Student: This site looks awkward. It offers a greasy patch to cover, but the patch sits beside exposed strand backbone that wants hydrogen bonds and a rim of positive charge. How can one small helical protein satisfy all three? The target is a secretion system C-terminal sorting domain-containing protein from Nonlabens, and the binder is an 80-residue minibinder.

Target sequence: MKILILSFLLGVMGFSSNAIPLEQPTTVHFQLVQKPEKMTLLANPIKDGTLKLSFEHVRSESVNVVIINSLGKRVFESKRSLNNQTQVFDVSSLASGIYFLRVNTDQSNFVKKLIVQ
Starting binder sequence: SEEAKRALVESAYLGLASVEQNLEPDYEDADLYLKILKSARKEGVDSDDLRYPTYRFIDFFREHGIDEKKLQKIDDFINQ

Backbone model:
């Protein structure tokens, strides 16, 4: 489907609607002024009580890390200065189960399902 | 309590956000979402506060071909 949209291609178009032709496919590229921030949860499930997060292209001075259980209760919260790409948190107090991990930067709100064993 | 109600509404939005930010949602995510709705009903959360995230959740999962029977249970639950 999405690939097929790009294959309208050809000559761009002149597309089937006889509408005003667009001169170039500038609407195909996103105008990303800056690279998207990315957070990776490095170990899931957590088996040793250690939460490890990796950040790319994050420009914020710090991040706020919150873990919420399935009833919506915040069971861990920590604000951490981003000195390194990798941040490590002691979460050994969490019972085994499924949680939500919410990580906020100045620009982004990351949400991941977190599994604790 | 009002804090517990607000937490469960937030949990529903977190359930939605976690699947929208994951490209591979599965049946377990739908089961978790339904459990959140049941907990919210038990706590007395107004169904109107849950309709928006729930319909977004259902629409997202239909686009990913997840079990329609489970999605109908979620839809039935929010409308009772």
């Amino acid at each position: 489907m999405k690939i097929l949209i790009l294959s309208f291609l050809l000559g761009v178009m002149g597309f089937s609607s006889n509408a005003i032709p667009l001169e170039q496919p500038t609407t195909v590229h996103f105008q990303l002024v800056q690279k998207p921030e990315k957070m990776t949860l490095l170990a899931n499930p957590i088996k040793d009580g250690t939460l490890k997060l990796s950040f790319e292209h994050v420009r914020s001075e710090s991040v706020n890390v919150v873990i919420i259980n399935s009833l919506g209760k915040r069971v861990f919260e920590s604000k951490r200065s981003l000195n390194n790409q990798t941040q490590v948190f002691d979460v050994s107090s969490l019972a085994s189960g499924i949680y939500f991990l919410r990580v906020n930067t100045d620009q982004s709100n990351f949400v991941k399902k977190l599994i604790v064993q | 309590s009002e804090e517990a109600k607000r937490a469960l509404v937030e949990s529903a939005y977190l359930g939605l956000a976690s699947v929208e930010q994951n490209l591979e949602p599965d049946y377990e995510d739908a089961d978790l979402y339904l459990k959140i709705l049941k907990s919210a009903r038990k706590e007395g959360v107004d169904s109107d506060d849950l309709r928006y995230p729930t319909y977004r959740f259902i629409d997202f999962f239909r686009e990913h071909g997840i079990d329609e029977k489970k999605l109908q249970k979620i839809d039935d639950f929010i409308n009772q």

Tutor: Start with the map. On the target, Ile68, Phe100 and Val111 form the greasy patch, Asn109 and Val111 expose backbone, and Arg102, Lys112 and Lys113 supply the charge. The binder's helices 1 and 2 cover them. Remember that every structure and every binding result we discuss is computed; none has been measured.

Student: First variant: G15R/D29W/I36L. In the binder, Gly15 on helix 1 just grazes target Phe100, Asp29 on helix 2 forms a salt bridge with target Lys113, and Ile36 on helix 2 packs against Phe100. What happens?

Tutor: It is predicted to be strongly deleterious, and the model no longer places the binder reliably. One likely factor is that Trp29 cannot replace the negative charge facing Lys113. The three swaps came together, so none can be blamed alone. The starting design remains the parent sequence.

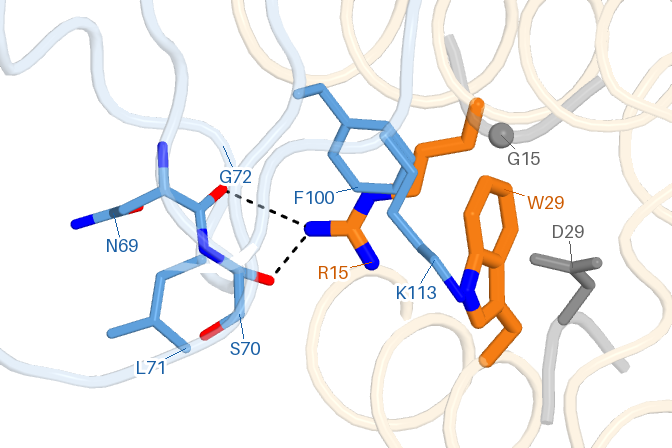
G15R and D29W in the binder, near target Phe100 and Lys113, with old side chains gray, new ones orange and target residues blue. These views use one predicted model apiece and draw its polar contacts as dashes; the text goes by what most predictions agree on, which may be fewer bonds.

Student: Next, E28Q alone. Glu28, on helix 2, makes only slight contact with target Lys113.

Tutor: This variant ranks better, so Gln28 joins the parent sequence. The new side chain packs on target Ile98, perhaps because an uncharged group sits more easily beside a greasy residue.

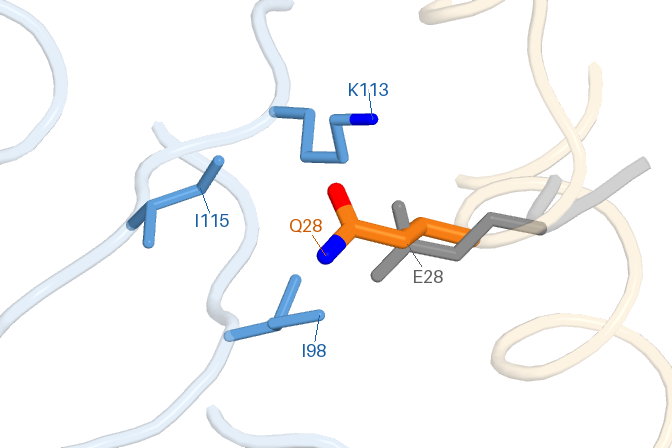
E28Q in the binder, near target Ile98, Lys113 and Ile115.

Student: Then L8D/E10K/S39K. Leu8 on helix 1 packs on target Leu71, Glu10 lies at the edge of target Arg102, and Ser39 on helix 2 brushes Leu71.

Tutor: That ranks far worse, with no trustworthy arrangement of the two proteins. A charged Asp8 probably suits greasy Leu71 poorly, though the other swaps may share the damage. The parent sequence is unchanged.

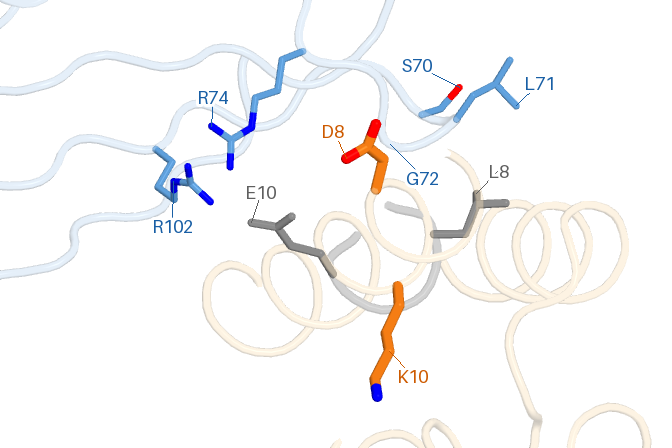
L8D and E10K, laid onto the earlier design's pose, near target Leu71 and Arg102.

Student: What about S11M/D26W/L32W? Ser11 on helix 1 hydrogen-bonds through its side chain to the backbone of target Gly72. Asp26, in the loop between helices 1 and 2, pairs with target Lys113, and Leu32 on helix 2 packs on target Phe100.

Tutor: Strongly deleterious, by prediction, and the pose becomes uncertain. Losing Asp26's charge opposite Lys113 is a plausible contributor, but the bundle doesn't isolate it. We keep the parent sequence.

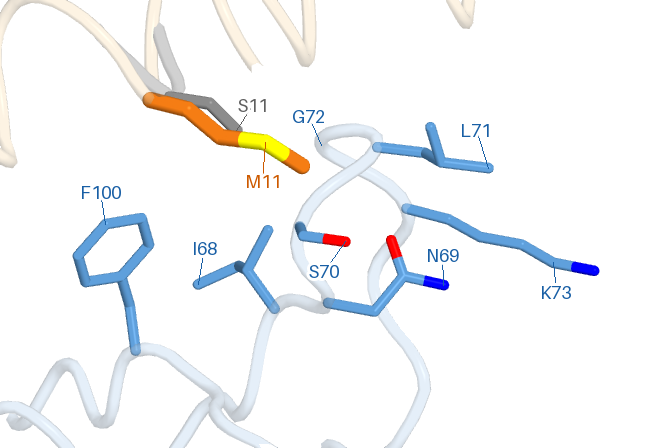
S11M, laid onto the earlier design's pose, near target Ser70, Gly72 and Phe100.

Student: Now L8H/E10K/L14A. Leu8 still covers target Leu71 and Glu10 still skims target Arg102. Leu14, on helix 1, packs on target Ile68, Phe100 and Val111 at once.

Tutor: The variant ranks far worse, and its binding mode can't be trusted. Ala14 is probably too small to fill the space Leu14 occupied among those three residues. Again, the joint result can't be pinned on one swap, and nothing carries forward.

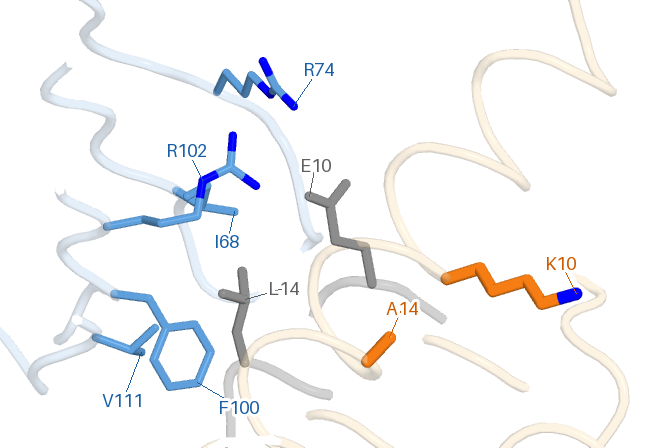
L14A and E10K, laid onto the earlier design's pose, near target Ile68, Phe100, Arg102 and Val111.

Student: Suppose the greasy character stays: L14V/A17I/Q21M. Leu14 has the contacts you just described, and Ala17 on helix 1 packs on target Val111. Gln21, near that helix's end, hydrogen-bonds through its side chain to the backbone of target Asn109 and Val111, and packs on target Phe110 and Val111.

Tutor: It is also predicted to be strongly deleterious, without a dependable pose. Met21 can't match the hydrogen bonding of Gln21's amide, which may matter here. The parent sequence stands.

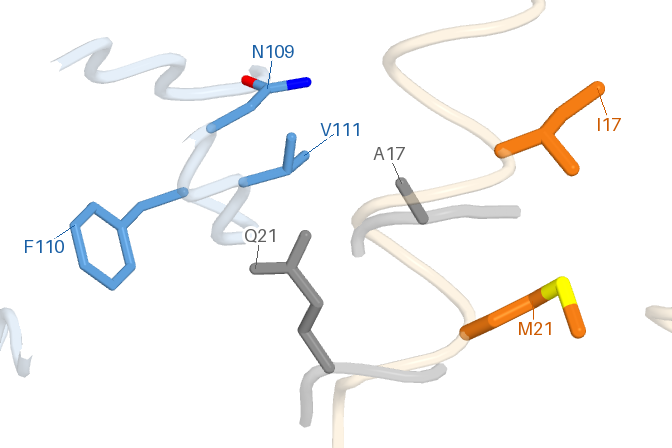
Q21M and A17I, laid onto the earlier design's pose, near target Asn109, Phe110 and Val111.

Student: E10K/Q21Y/K35Y, then. Glu10 lightly touches target Arg102, Gln21 holds the Asn109 and Val111 backbone, and Lys35 on helix 2 has no lasting contact with the target.

Tutor: Far worse in the ranking, and the predicted complex loses its definition. Lys10 puts a positive charge near positive Arg102, a likely source of repulsion, but Tyr21 changes a key contact too. None of these swaps is kept.

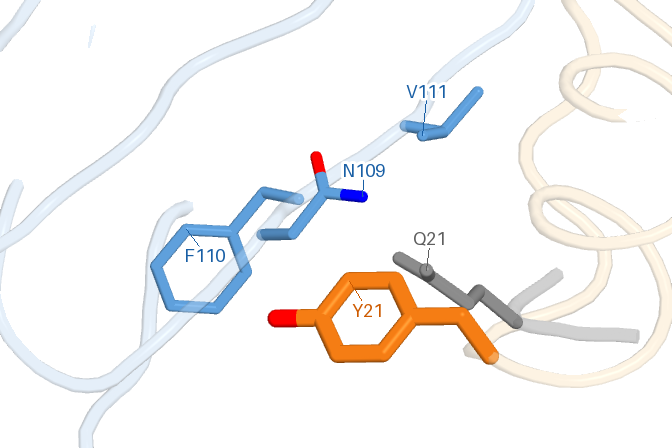
Q21Y, laid onto the earlier design's pose, near target Asn109, Phe110 and Val111.

Student: A7G/G15A makes two small changes on helix 1. Ala7 packs on target Gly72, while Gly15 only grazes target Phe100.

Tutor: This one is predicted to be beneficial, and both swaps enter the parent sequence. Gly7 now makes only light contact with target Leu71 and Gly72, but Ala15 packs on Phe100. That added nonpolar contact may explain the gain, although the two were not separated.

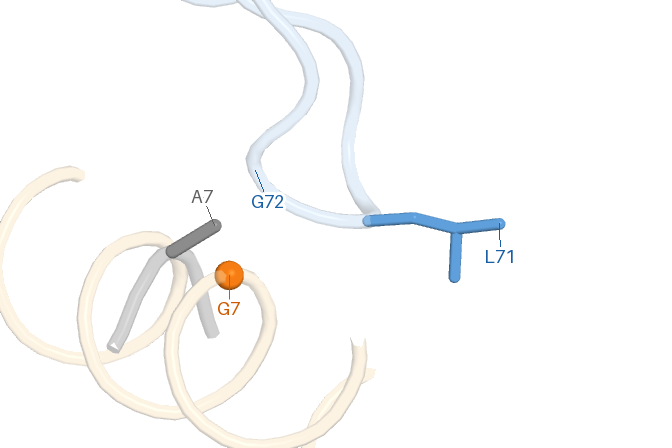
A7G in the binder, near target Leu71 and Gly72.

Student: Could a larger aromatic help in L8W? Leu8 packs on target Leu71, and this is the only swap.

Tutor: It ranks far worse, so Leu8 stays. Trp8 still packs on Leu71 and adds target Ser70, but Ser11's hydrogen bond to the Ser70 backbone disappears. The bulkier ring may disturb its surroundings; the contacts alone don't account for so large a drop.

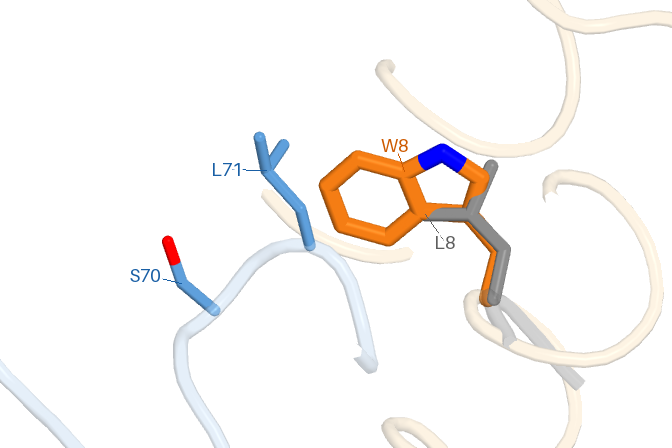
L8W in the binder, near target Ser70 and Leu71.

Student: Next is A17K/Q21A/I36T. Ala17 packs on target Val111, Gln21 hydrogen-bonds to the Asn109 and Val111 backbone, and Ile36 packs on target Phe100.

Tutor: Strongly deleterious, the prediction says, with no settled pose. Ala21 has no side-chain group to make Gln21's hydrogen bonds, which is one reasonable explanation among three simultaneous changes. The parent sequence doesn't move.

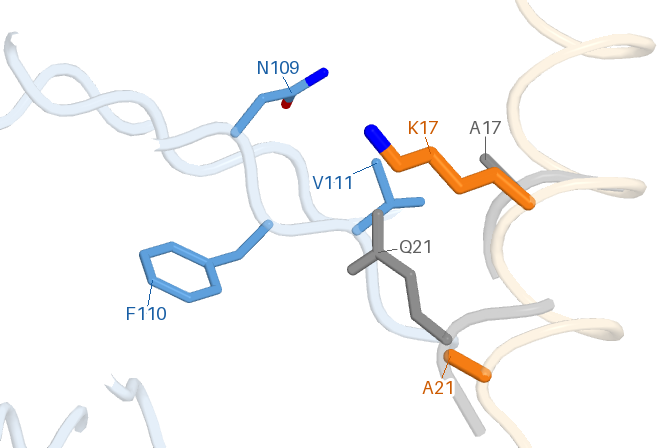
Q21A and A17K in the binder, near target Asn109, Phe110 and Val111.

Student: And L8H/A15Q/S18I? Leu8 covers target Leu71, the newer Ala15 packs on target Phe100, and Ser18 on helix 1 packs on target Val111 and Lys112.

Tutor: The variant ranks far worse, and the model can't commit to a placement. Polar His8 is probably a poor partner for Leu71, but the separate effects of Gln15 and Ile18 remain unknown. All three swaps are dropped.

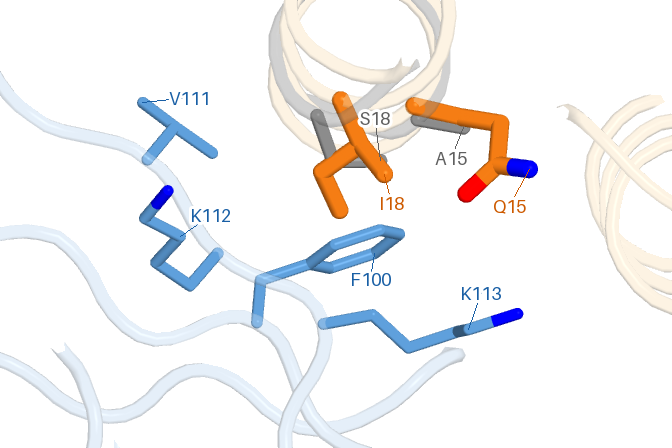
S18I and A15Q in the binder, near target Phe100, Val111 and Lys112.

Student: A17Q tests one position by itself. Ala17 packs on target Val111.

Tutor: Its predicted effect is neutral, so the parent sequence keeps Ala17 for now. Gln17 also packs on Val111, presumably because the carbon part of its longer side chain can cover that residue.

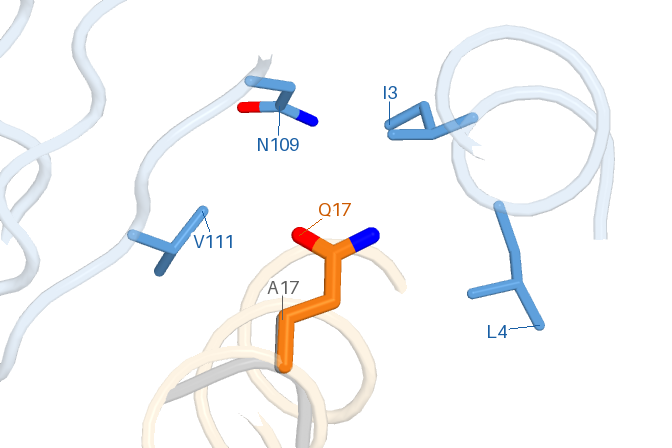
A17Q in the binder, near target Asn109 and Val111.

Student: What of A4T/S11D/Q21E? Ala4 on helix 1 brushes target Leu71. Ser11 hydrogen-bonds to the backbone of target Ser70 and Gly72, and Gln21 does the same at Asn109 and Val111.

Tutor: It ranks far worse, again without a credible pose. Asp11 and Glu21 put negative charge where neutral side chains had been bonding to backbone, which may be unfavorable. The bundle hides their individual shares, and the parent sequence is retained.

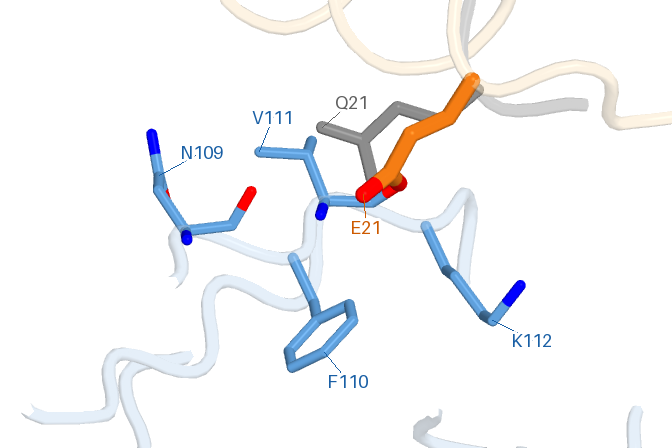
Q21E, laid onto the earlier design's pose, near target Asn109, Phe110 and Val111.

Student: L14F/A15D, then. Leu14 packs on target Ile68, Phe100 and Val111, and Ala15 on Phe100.

Tutor: The pair is predicted to be strongly deleterious, and the interface can't be resolved. Asp15 would place a charge beside greasy Phe100, a likely penalty, while Phe14's own effect stays unclear. Leu14 and Ala15 remain.

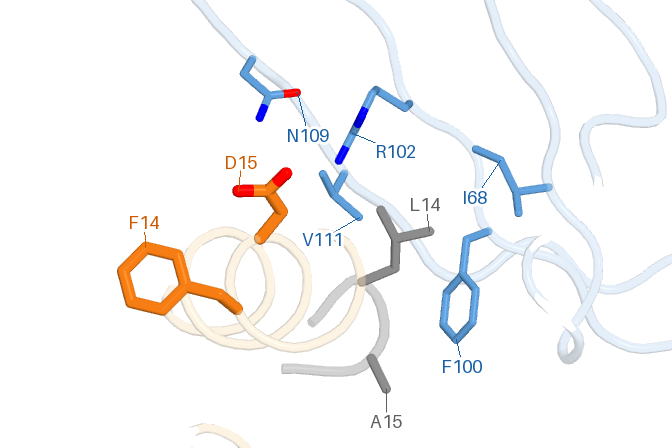
L14F and A15D, laid onto the earlier design's pose, near target Ile68, Phe100 and Val111.

Student: S11A/A17Q/L23K brings Gln17 back. Ser11 hydrogen-bonds to the Ser70 and Gly72 backbone, Ala17 packs on Val111, and Leu23, in the loop after helix 1, has no steady target contact.

Tutor: This variant ranks better, and all three swaps carry forward. Ala11 loses the hydrogen bonds and only skims target Ser70, Gly72 and Phe100; Gln17 keeps its packing, and Lys23 still touches nothing steadily. The contacts don't explain the gain. Since A17Q alone was neutral, the other swaps or the combination may matter more.

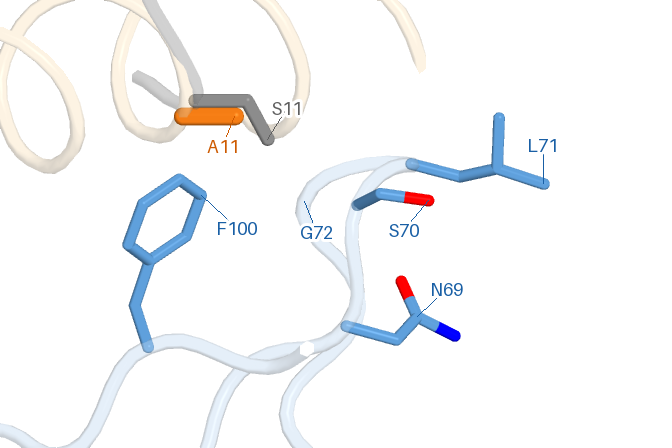
S11A in the binder, near target Ser70, Gly72 and Phe100.

Student: Now V9I/E10L/F61T. Glu10 currently forms a salt bridge with target Arg102. Val9 on helix 1 and Phe61 on helix 3 have no steady target contact.

Tutor: Predicted to be beneficial, so all three join the parent sequence. Leu10 gives up the salt bridge for light contact with target Ile68, Gly72 and Arg102, while Ile9 and Thr61 remain away from the target. Binder Asn22 also gains a hydrogen bond to target Lys112, which may help offset the lost charge pair. Which swap deserves credit is unresolved.

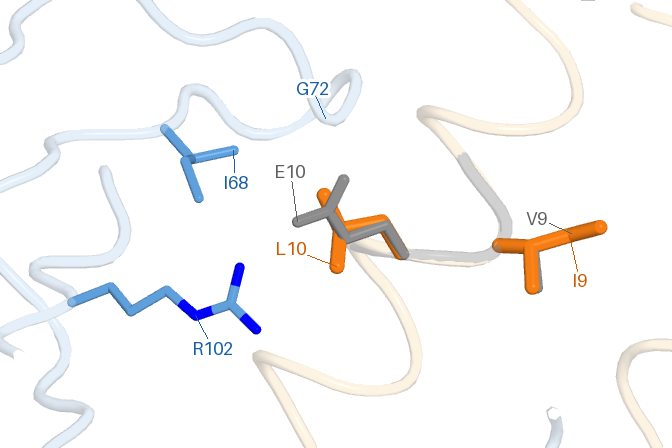
E10L and V9I, with the old binder laid onto the new pose, near target Ile68, Gly72 and Arg102.

Student: K23G/Q28E reverses the charge change at 28. Lys23 touches nothing steadily; Gln28 packs on target Ile98 and hydrogen-bonds to target Lys113.

Tutor: The result is about level, and the parent sequence keeps Lys23 and Gln28. Glu28 forms a salt bridge with Lys113 but no longer packs on Ile98. One contact may roughly compensate for the other.

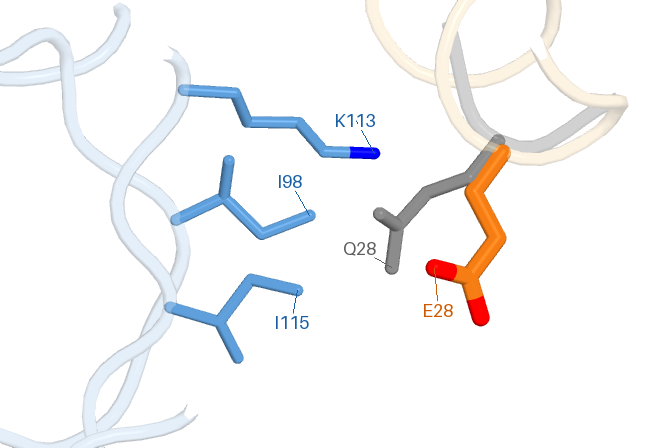
Q28E in the binder, near target Ile98, Lys113 and Ile115.

Student: Finally, R56W. Arg56 is on helix 3, without a steady target contact.

Tutor: It ranks worse and isn't adopted. Trp56 makes no steady contact either, so the interface offers no explanation.

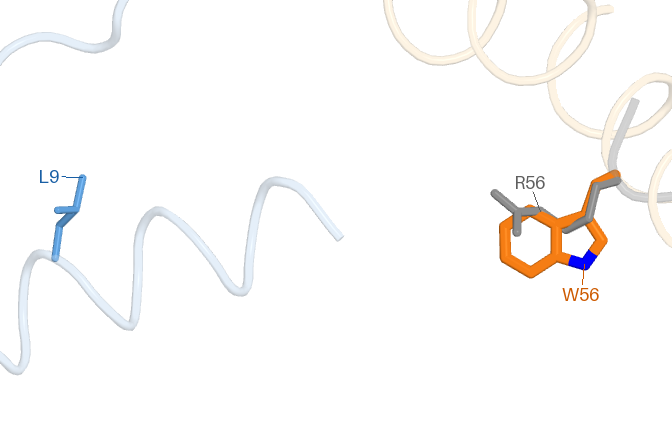
R56W in the binder, near target Leu9.

Student: Which design is left standing?

Tutor: The parent sequence that took in V9I/E10L/F61T. It is predicted to be far better than the starting design, with a confidently modelled interface.

Final binder sequence: SEEAKRGLILAAYLALQSVEQNKEPDYQDADLYLKILKSARKEGVDSDDLRYPTYRFIDFTREHGIDEKKLQKIDDFINQ

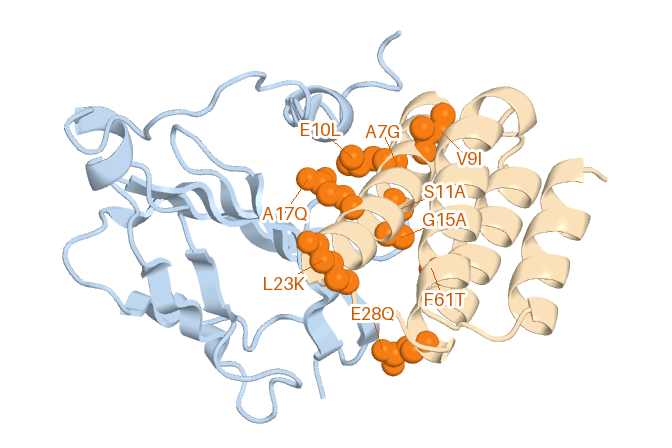
The whole final complex, with the target pale blue, the binder pale orange and the side chains that differ from the start shown as orange spheres.

Student: So what does this target want from a binder?

Tutor: The predictions favor a snug nonpolar core. Leu14 covers target Ile68, Phe100 and Val111, with Ala15, Leu32 and Ile36 also packing on Phe100. Leu8 covers Leu71, and there the warning against Trp is clearest, because L8W was tried alone. The failures at 14, 15, 32 and 36 all came in bundles, so they advise caution without proving each residue essential.

At 21, keep Gln: it bonds to the Asn109 and Val111 backbone, and every variant replacing it with Met, Tyr, Ala or Glu fared far worse, though always alongside other swaps. Near Lys113, keep acidic Asp26 and Asp29. Position 28 accepts Gln or Glu in the final setting. Position 17 tolerates Ala or Gln over Val111, while Ile and Lys appeared only in failed bundles.

Near Arg102, avoid Lys at 10, which featured in three poor bundles; Leu there belongs to a successful one, so a salt bridge isn't indispensable. Ser11's hydrogen bonds also look replaceable, since Ala11 sits in a better-ranked variant. And don't treat residues away from the interface as free choices: R56W is predicted to hurt for reasons the contacts don't reveal.